# Mutating a minibinder against a Streptobacillus EIIA protein

The target was the ascorbate-specific PTS system EIIA component from Streptobacillus.

Target sequence: MNIVDSLKDNKSIQLGKNVSNWQEAIELLFEPLLKNGSVKPEYPKAIIDRTNEIGPFYIIGPGIAMPHERGEMGAIKNAFTFLTLNDAIEFPTGEMIDILIGFSATDSETHIAEVIPQIVTLFDDEESFDRIRDKKTPEELLAYIEEIIK

Starting minibinder: FRQAQAIYMKYILLLQFIILQLNQQNIEEVQEAFDATAEKGLELIEEVEENGGDFSEEEKRSVRRIKRGFRERARILKEELQRAVRVVRAQ

Co-folded model of the target and the binder:
Amino acid sequence: MNIVDSLKDNKSIQLGKNVSNWQEAIELLFEPLLKNGSVKPEYPKAIIDRTNEIGPFYIIGPGIAMPHERGEMGAIKNAFTFLTLNDAIEFPTGEMIDILIGFSATDSETHIAEVIPQIVTLFDDEESFDRIRDKKTPEELLAYIEEIIK
Amino acid sequence: FRQAQAIYMKYILLLQFIILQLNQQNIEEVQEAFDATAEKGLELIEEVEENGGDFSEEEKRSVRRIKRGFRERARILKEELQRAVRVVRAQ
Repeated sequence: MNIVDSLKDNKSIQLGKNVSNWQEAIELLFEPLLKNGSVKPEYPKAIIDRTNEIGPFYIIGPGIAMPHERGEMGAIKNAFTFLTLNDAIEFPTGEMIDILIGFSATDSETHIAEVIPQIVTLFDDEESFDRIRDKKTPEELLAYIEEIIK
Repeated sequence: FRQAQAIYMKYILLLQFIILQLNQQNIEEVQEAFDATAEKGLELIEEVEENGGDFSEEEKRSVRRIKRGFRERARILKEELQRAVRVVRAQ
């Protein structure tokens, strides 16, 4: 299953938001999955706690992070969630992040391996980052992602 | 530069996926896969650096930054793996 279907089905795209700190970014990122029952309330808390303990292990490139935890920390369903920020926020090791693609994966069902090449393709140059930042609606973003990953 | 960025993202994601597979039955296999994957990612970035004789100075600096960032992020992920192993063993 690809990231587009998950974002569409979960209605978990939030664009052009503002937060005061990285903890708020994590909380906001997972808000749609909390509301639809894909994660327990402790799941985003566990991500924040892990980040404080060992750092943001989930940063995957300039400006982009994929916040997550192990499924036993409160994943109920396999789901993706997507957030862009108007202003990048500093994470504990100094990285400025404005694109967040979070996920929850249960221990029995995961599509992360299928998503890896899709993520790499979406962010293979500076132009791709800017095109994502320029999308104004979830429908525009989904159409763009579908165009890139075919 | 773009090739090094793609390798960075792919291999950092792979390391995260490997940690997610961890359970009581596969601790040693996951630890070995993690180390091999991190080594391979760094090796591939170093190959881009070595083959970049015609890169601009800006591109060379970008590849060096990507390499340094890969080492740092892999170290953080290794700490997460070690923490996860401790939790799994205590269960």

Every structure and binding outcome below was computed, not measured.

## 1. Ile12 to Thr and Leu22 to Lys

This mutant ranked far worse than the starting design. In the binder's first helix, Ile12 had rested against target Ile60, which the smaller, polar threonine only grazed. In the following loop, position 22 lost its backbone hydrogen bond to target Arg70, as did binder Ile19. Either mutation could have been responsible.

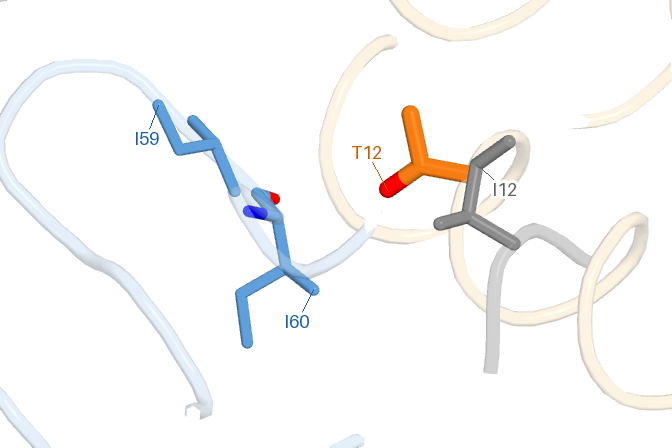
Ile12 to Thr near target Ile59 and Ile60, with the old side chain gray, the new one orange and target residues blue. The close-ups each come from a single predicted structure, whose polar contacts are dashed; some don't hold up in repeat predictions, and the text doesn't count them.

## 2. Phe1 to Asn and Arg2 to Lys

The pair was predicted to bind more tightly and became the running best. Neither residue at position 1 engaged the target. Lys2 still lay against target Asp125 but lacked arginine's salt bridge, so the contacts did not explain the gain.

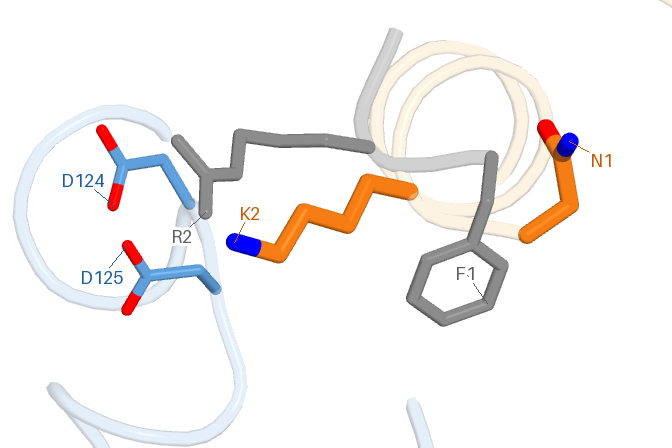
Arg2 to Lys and Phe1 to Asn, with target Asp124 and Asp125.

## 3. Leu14 to Val and Leu20 to Tyr

Predicted binding was far weaker than for the running best. Both mutations lay in the first helix, where the shorter Val14 lost contact with target Ile116. Tyr20 hydrogen-bonded to target His68 and reached His111, but gave up leucine's contacts with Arg70 and Phe103. The new polar bond may have been poor compensation for lost packing.

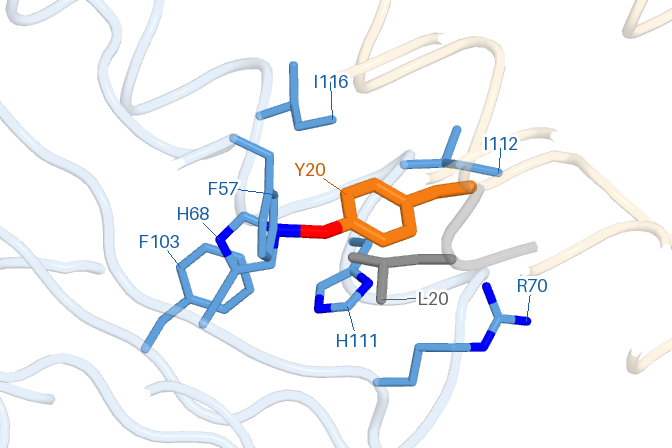
Leu20 to Tyr among target His68, Arg70, Phe103 and His111.

## 4. Leu13 to Ile and Arg83 to Leu

The ranking hardly moved, and the running best stood. Ile13 stayed on the target's hydrophobic patch, keeping Ile60 and Ile119 while trading Met66 and Ile116 for Val120. In the third helix, Leu83 still touched target Arg50 without bringing a like charge near it, yet the pair offered no net benefit.

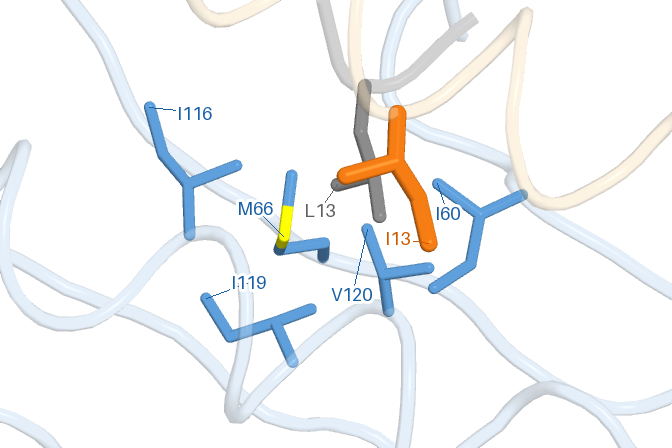
Leu13 to Ile beside target Ile60, Met66, Ile116, Ile119 and Val120.

## 5. Leu22 to Glu and Arg83 to Tyr

These mutations ranked far worse. Despite its complementary charge, Glu22 only brushed target Arg70, and the backbone hydrogen bond disappeared. Tyr83 kept the contact with target Arg50. Binder Leu13 also lost target Met66 and Ile116, suggesting a disturbance beyond the mutated sites.

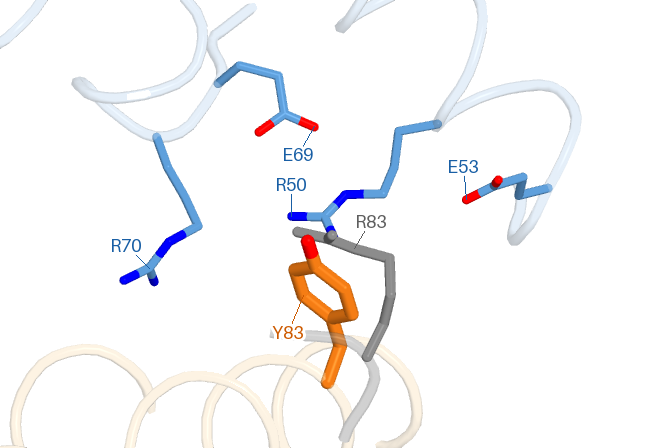
Arg83 to Tyr near target Arg50, Glu53, Glu69 and Arg70.

## 6. Leu13 to Phe and Leu22 to Arg

The mutant was predicted to bind far more weakly. The binder moved, and the bulkier Phe13 reached target Phe103 but left Ile60 and Ile119. Arg22 exchanged the bond to target Arg70 for a salt bridge with Glu53, close to the like-charged Arg50. All three charged replacements for Leu22 had fared badly, though each came with another mutation.

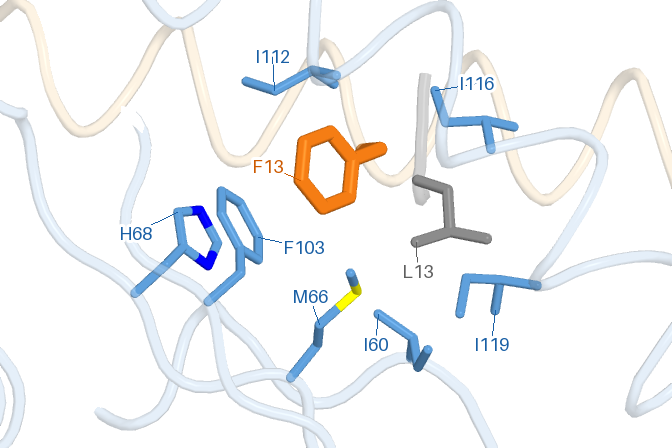
Leu13 to Phe among target Ile60, Met66, Phe103, Ile116 and Ile119.

## 7. Gln21 to Glu and Val88 to Ala

This pair ranked worse and was dropped. Only faint contacts vanished, those of Gln21 with target Glu109 and Val88 with target Arg70. Repulsion between the two glutamates was a possible cause, but the contacts settled little.

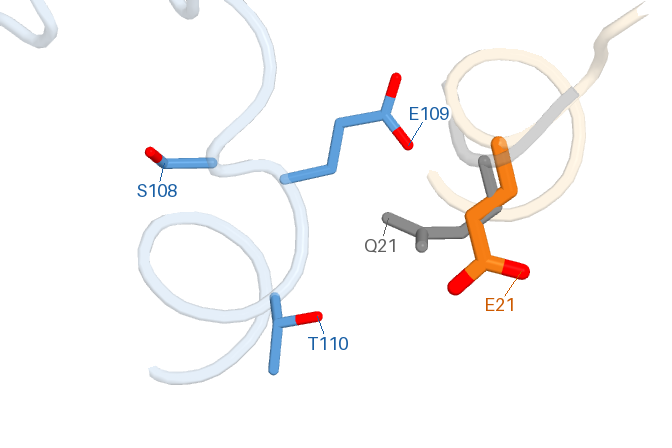
Gln21 to Glu near target Ser108, Glu109 and Thr110.

## 8. Gln3 to Glu and Gln24 to Glu

Predicted binding was essentially unchanged. Neither position, one in the first helix and one in the loop after it, held on to the target before or after, which probably explained why the added charges were tolerated.

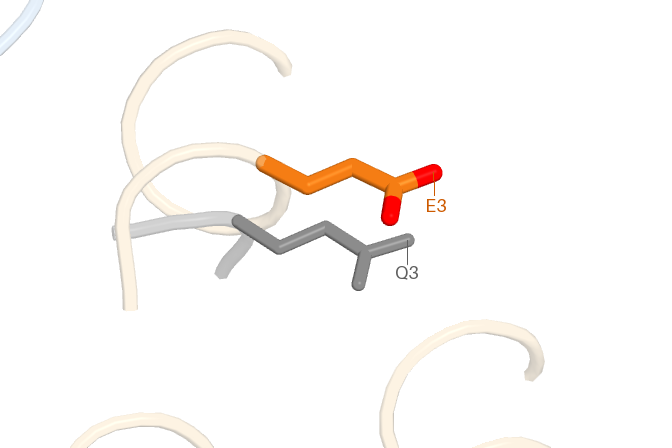
Gln3 to Glu, with no target residue close enough to draw.

## 9. Gln16 to His and Phe17 to Ile

The mutant ranked level with the running best and was not kept. His16 preserved the hydrogen bond to the backbone of target Phe57 but lost His68. Ile17 retained target Ile116 and let go of Ala113. Keeping a hydrogen-bond donor and a hydrophobic side chain here apparently sufficed.

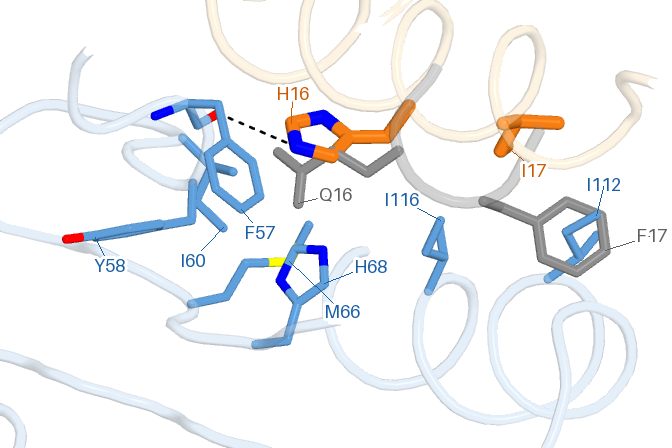
Gln16 to His and Phe17 to Ile, with target Phe57, His68 and Ile116.

## 10. Tyr8 to Gln and Met9 to Phe

A far weaker interaction was predicted. Both first-helix positions lost target Ile60, although Phe9 still met Val120 and Phe123. Further along, binder Ile19 lost its backbone bond to target Arg70. Uncovering hydrophobic Ile60 was a plausible cause, with neither mutation singled out.

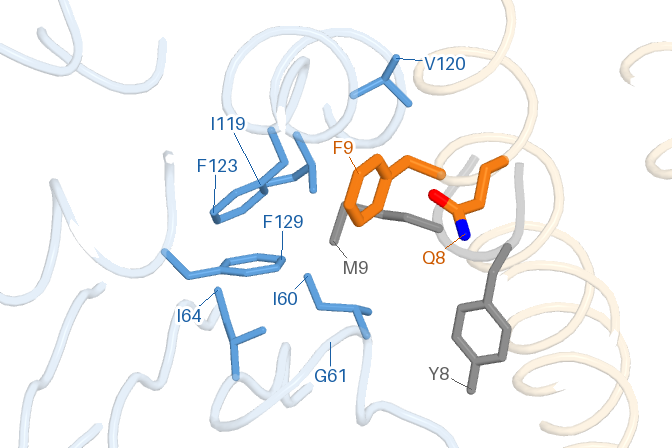
Met9 to Phe and Tyr8 to Gln near target Ile60, Val120 and Phe123.

## 11. Arg73 to Ile and Leu77 to Met

This mutant ranked far better and became the running best. In the third helix, Arg73 had touched target Phe57 and hydrogen-bonded to Thr93 and the Pro56 backbone, whereas Ile73 made no lasting contact. Met77 only skimmed Phe57, which leucine had leaned on.

The binder settled into a different position. Its Gln5 moved from target Pro62 to Asp124, Asp125 and Glu126, and its Ile12 and Leu13 came away from target Ile60. The gain probably arose from this rearrangement, since the mutated residues themselves lost contacts.

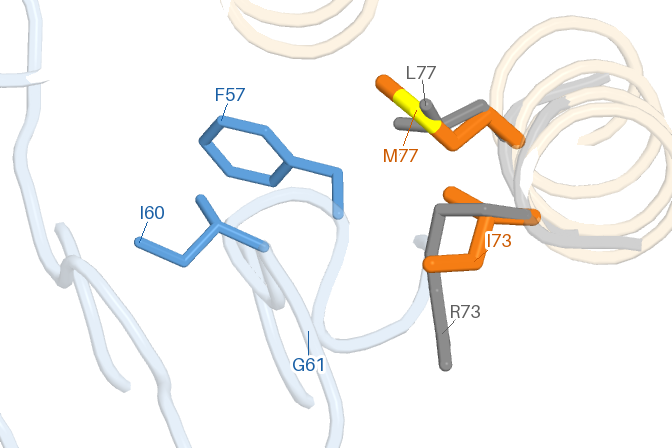
Arg73 to Ile and Leu77 to Met near target Phe57, Ile60 and Gly61, with the old binder laid onto the new pose.

## 12. Met9 to Ile and Ile73 to Arg

Against the new running best, the ranking held steady. Ile9 kept target Ile119, Val120 and Phe123 but lacked methionine's reach to Ile60 and Phe129. The restored Arg73 touched target Ile59 and formed a salt bridge with Glu95. Losses and gains may have cancelled, and neither mutation was retained.

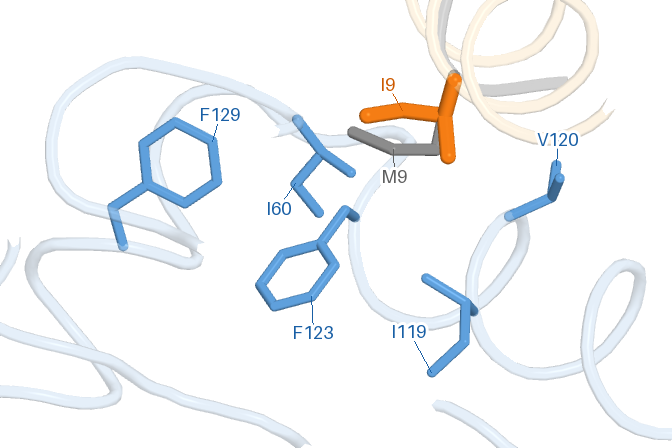
Met9 to Ile beside target Ile60, Ile119, Val120, Phe123 and Phe129.

## 13. Phe17 to Tyr and Leu44 to Glu

No appreciable change in binding was predicted. Tyr17 kept the ring against target Ser108, His111 and Ile112 and added a hydrogen bond to Ser108, perhaps merely replacing one to water. Position 44, in the second helix, stayed clear of the target.

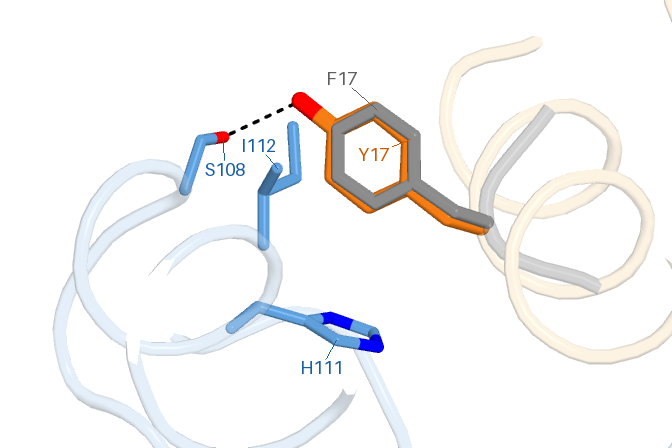
Phe17 to Tyr with target Ser108, His111 and Ile112.

## 14. Phe17 to Tyr and Ile73 to Arg

The two together also ranked about the same as the running best. Tyr17 again bonded to target Ser108, and Arg73 to target Glu95. Arginine had now returned twice without erasing the advance of mutant 11, hinting that Met77 mattered, though it was never tested alone.

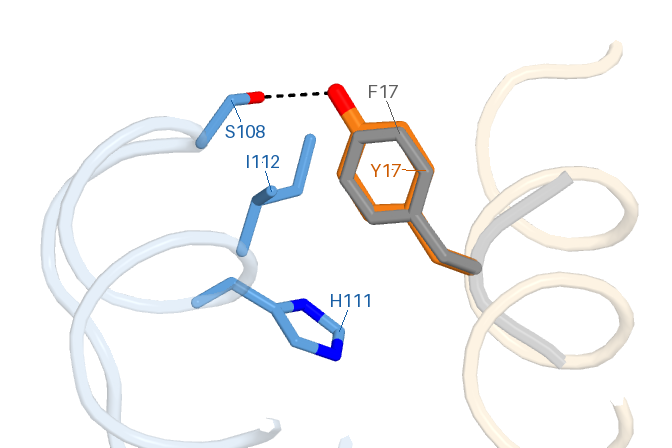
Phe17 to Tyr next to target Ser108, His111 and Ile112.

## 15. Ile19 to Gly and Arg83 to Ser

Weaker binding was predicted. Ser83 lost arginine's contact with target Ile54 and the hydrogen bond to its backbone, probably for lack of length. Gly19 gave up only light contacts with target Ile54 and Phe57, but glycine may also have loosened the first helix.

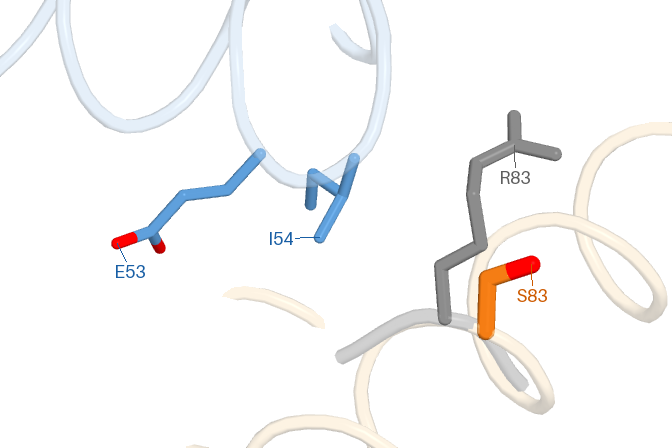
Arg83 to Ser near target Glu53 and Ile54.

## 16. Ile12 to Glu and Glu80 to Arg

The mutant ranked neither better nor worse. Position 12 was now peripheral, just reaching target Ile59 with either side chain. In the third helix, Arg80 kept target Gly55 and Phe57, hydrogen-bonded to the Ile54 backbone and formed a salt bridge with Glu95. Lost backbone bonds from binder Tyr8 and Gln16 may have offset these additions.

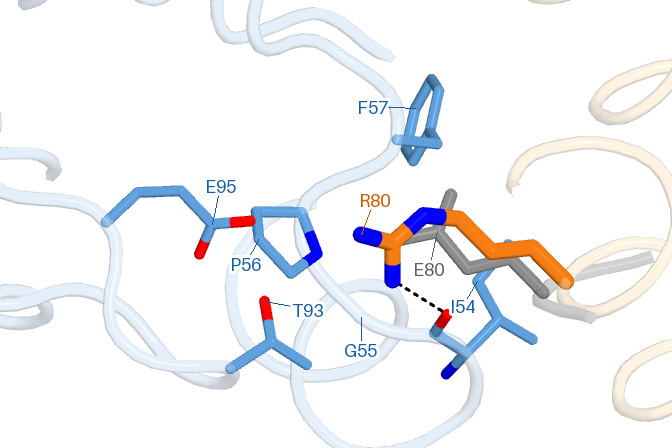
Glu80 to Arg beside target Ile54, Gly55, Pro56, Phe57 and Glu95.

## 17. Ala6 to Val and Glu80 to Asp

Predicted affinity stayed about the same, leaving the running best in place. Val6 made fuller contact with target Asp124 than alanine had. The shorter Asp80 lost target Ile54 and Gly55 but held Phe57, the contact shared by all three residues tried there.

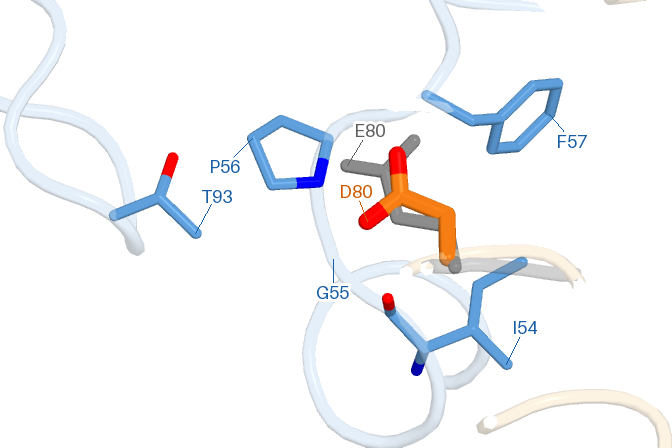
Glu80 to Asp near target Ile54, Gly55 and Phe57.

## 18. Ile19 to Ala and Gln21 to Ile

The result ranked far worse. Ala19 lost the light contacts with target Ile54 and Phe57, while position 21 swapped a glancing contact with Ser108 for one with Ile112. The binder shifted, and its Gln5 lost target Asp124 and the bond to the Phe123 backbone. Alanine suits helices, so missing bulk fitted both position 19 mutants better than flexibility did, though neither isolated it.

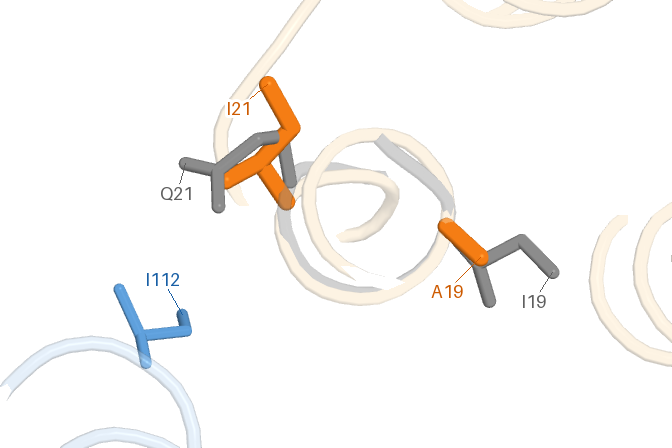
Ile19 to Ala and Gln21 to Ile near target Ile112, with the old binder laid onto the new pose.

## The final design

Mutant 11 was the overall best, carrying Phe1 to Asn, Arg2 to Lys, Arg73 to Ile and Leu77 to Met. It ranked far better than the start, with a confidently predicted interface.

Final sequence: NKQAQAIYMKYILLLQFIILQLNQQNIEEVQEAFDATAEKGLELIEEVEENGGDFSEEEKRSVRRIKRGFREIARIMKEELQRAVRVVRAQ

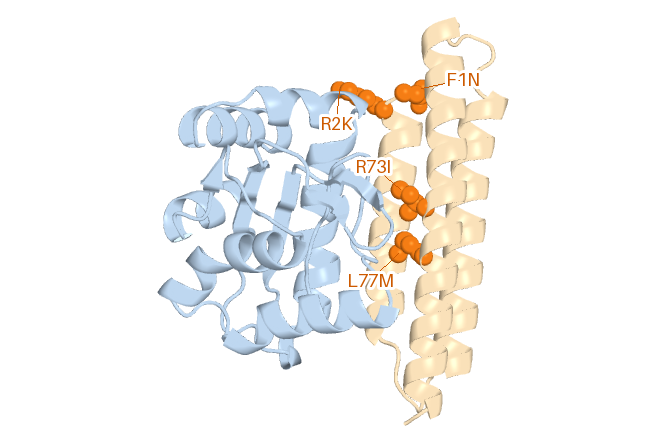
The final complex, with the target pale blue, the binder pale orange and side chains that differ from the start as orange spheres.

## What this target wants from a binder

The predictions favored a first helix presenting aliphatic side chains to the target's hydrophobic patch. Binder Met9 covered target Ile60, Ile119, Val120, Phe123 and Phe129, while Leu13 met Met66, Ile116 and Ile119. Isoleucine was tolerated at either position. Further along, binder position 17 accepted Phe or Tyr against target His111 and Ile112, and Leu20 lay against target Phe57.

Polar groups anchored the helix to the target's backbone, with binder Gln5 bonding to Phe123, Tyr8 to Ile60, and Gln16 to Phe57 and Ile59. From the third helix, Arg83 bonded to the target Ile54 backbone, position 80 accepted either charge against target Phe57, and Ser62 and Arg65 engaged target Glu126. Met77 was worth keeping, while position 73 allowed Ile or Arg.

On the evidence of paired mutations, the predictions favored keeping bulk at binder positions 19 and 83 and glutamine at 21. In the earlier binding position, they disfavored aromatic replacements at 9, 13 and 20 and charge at 22. Extra hydrogen bonds or salt bridges did not reliably improve predicted binding.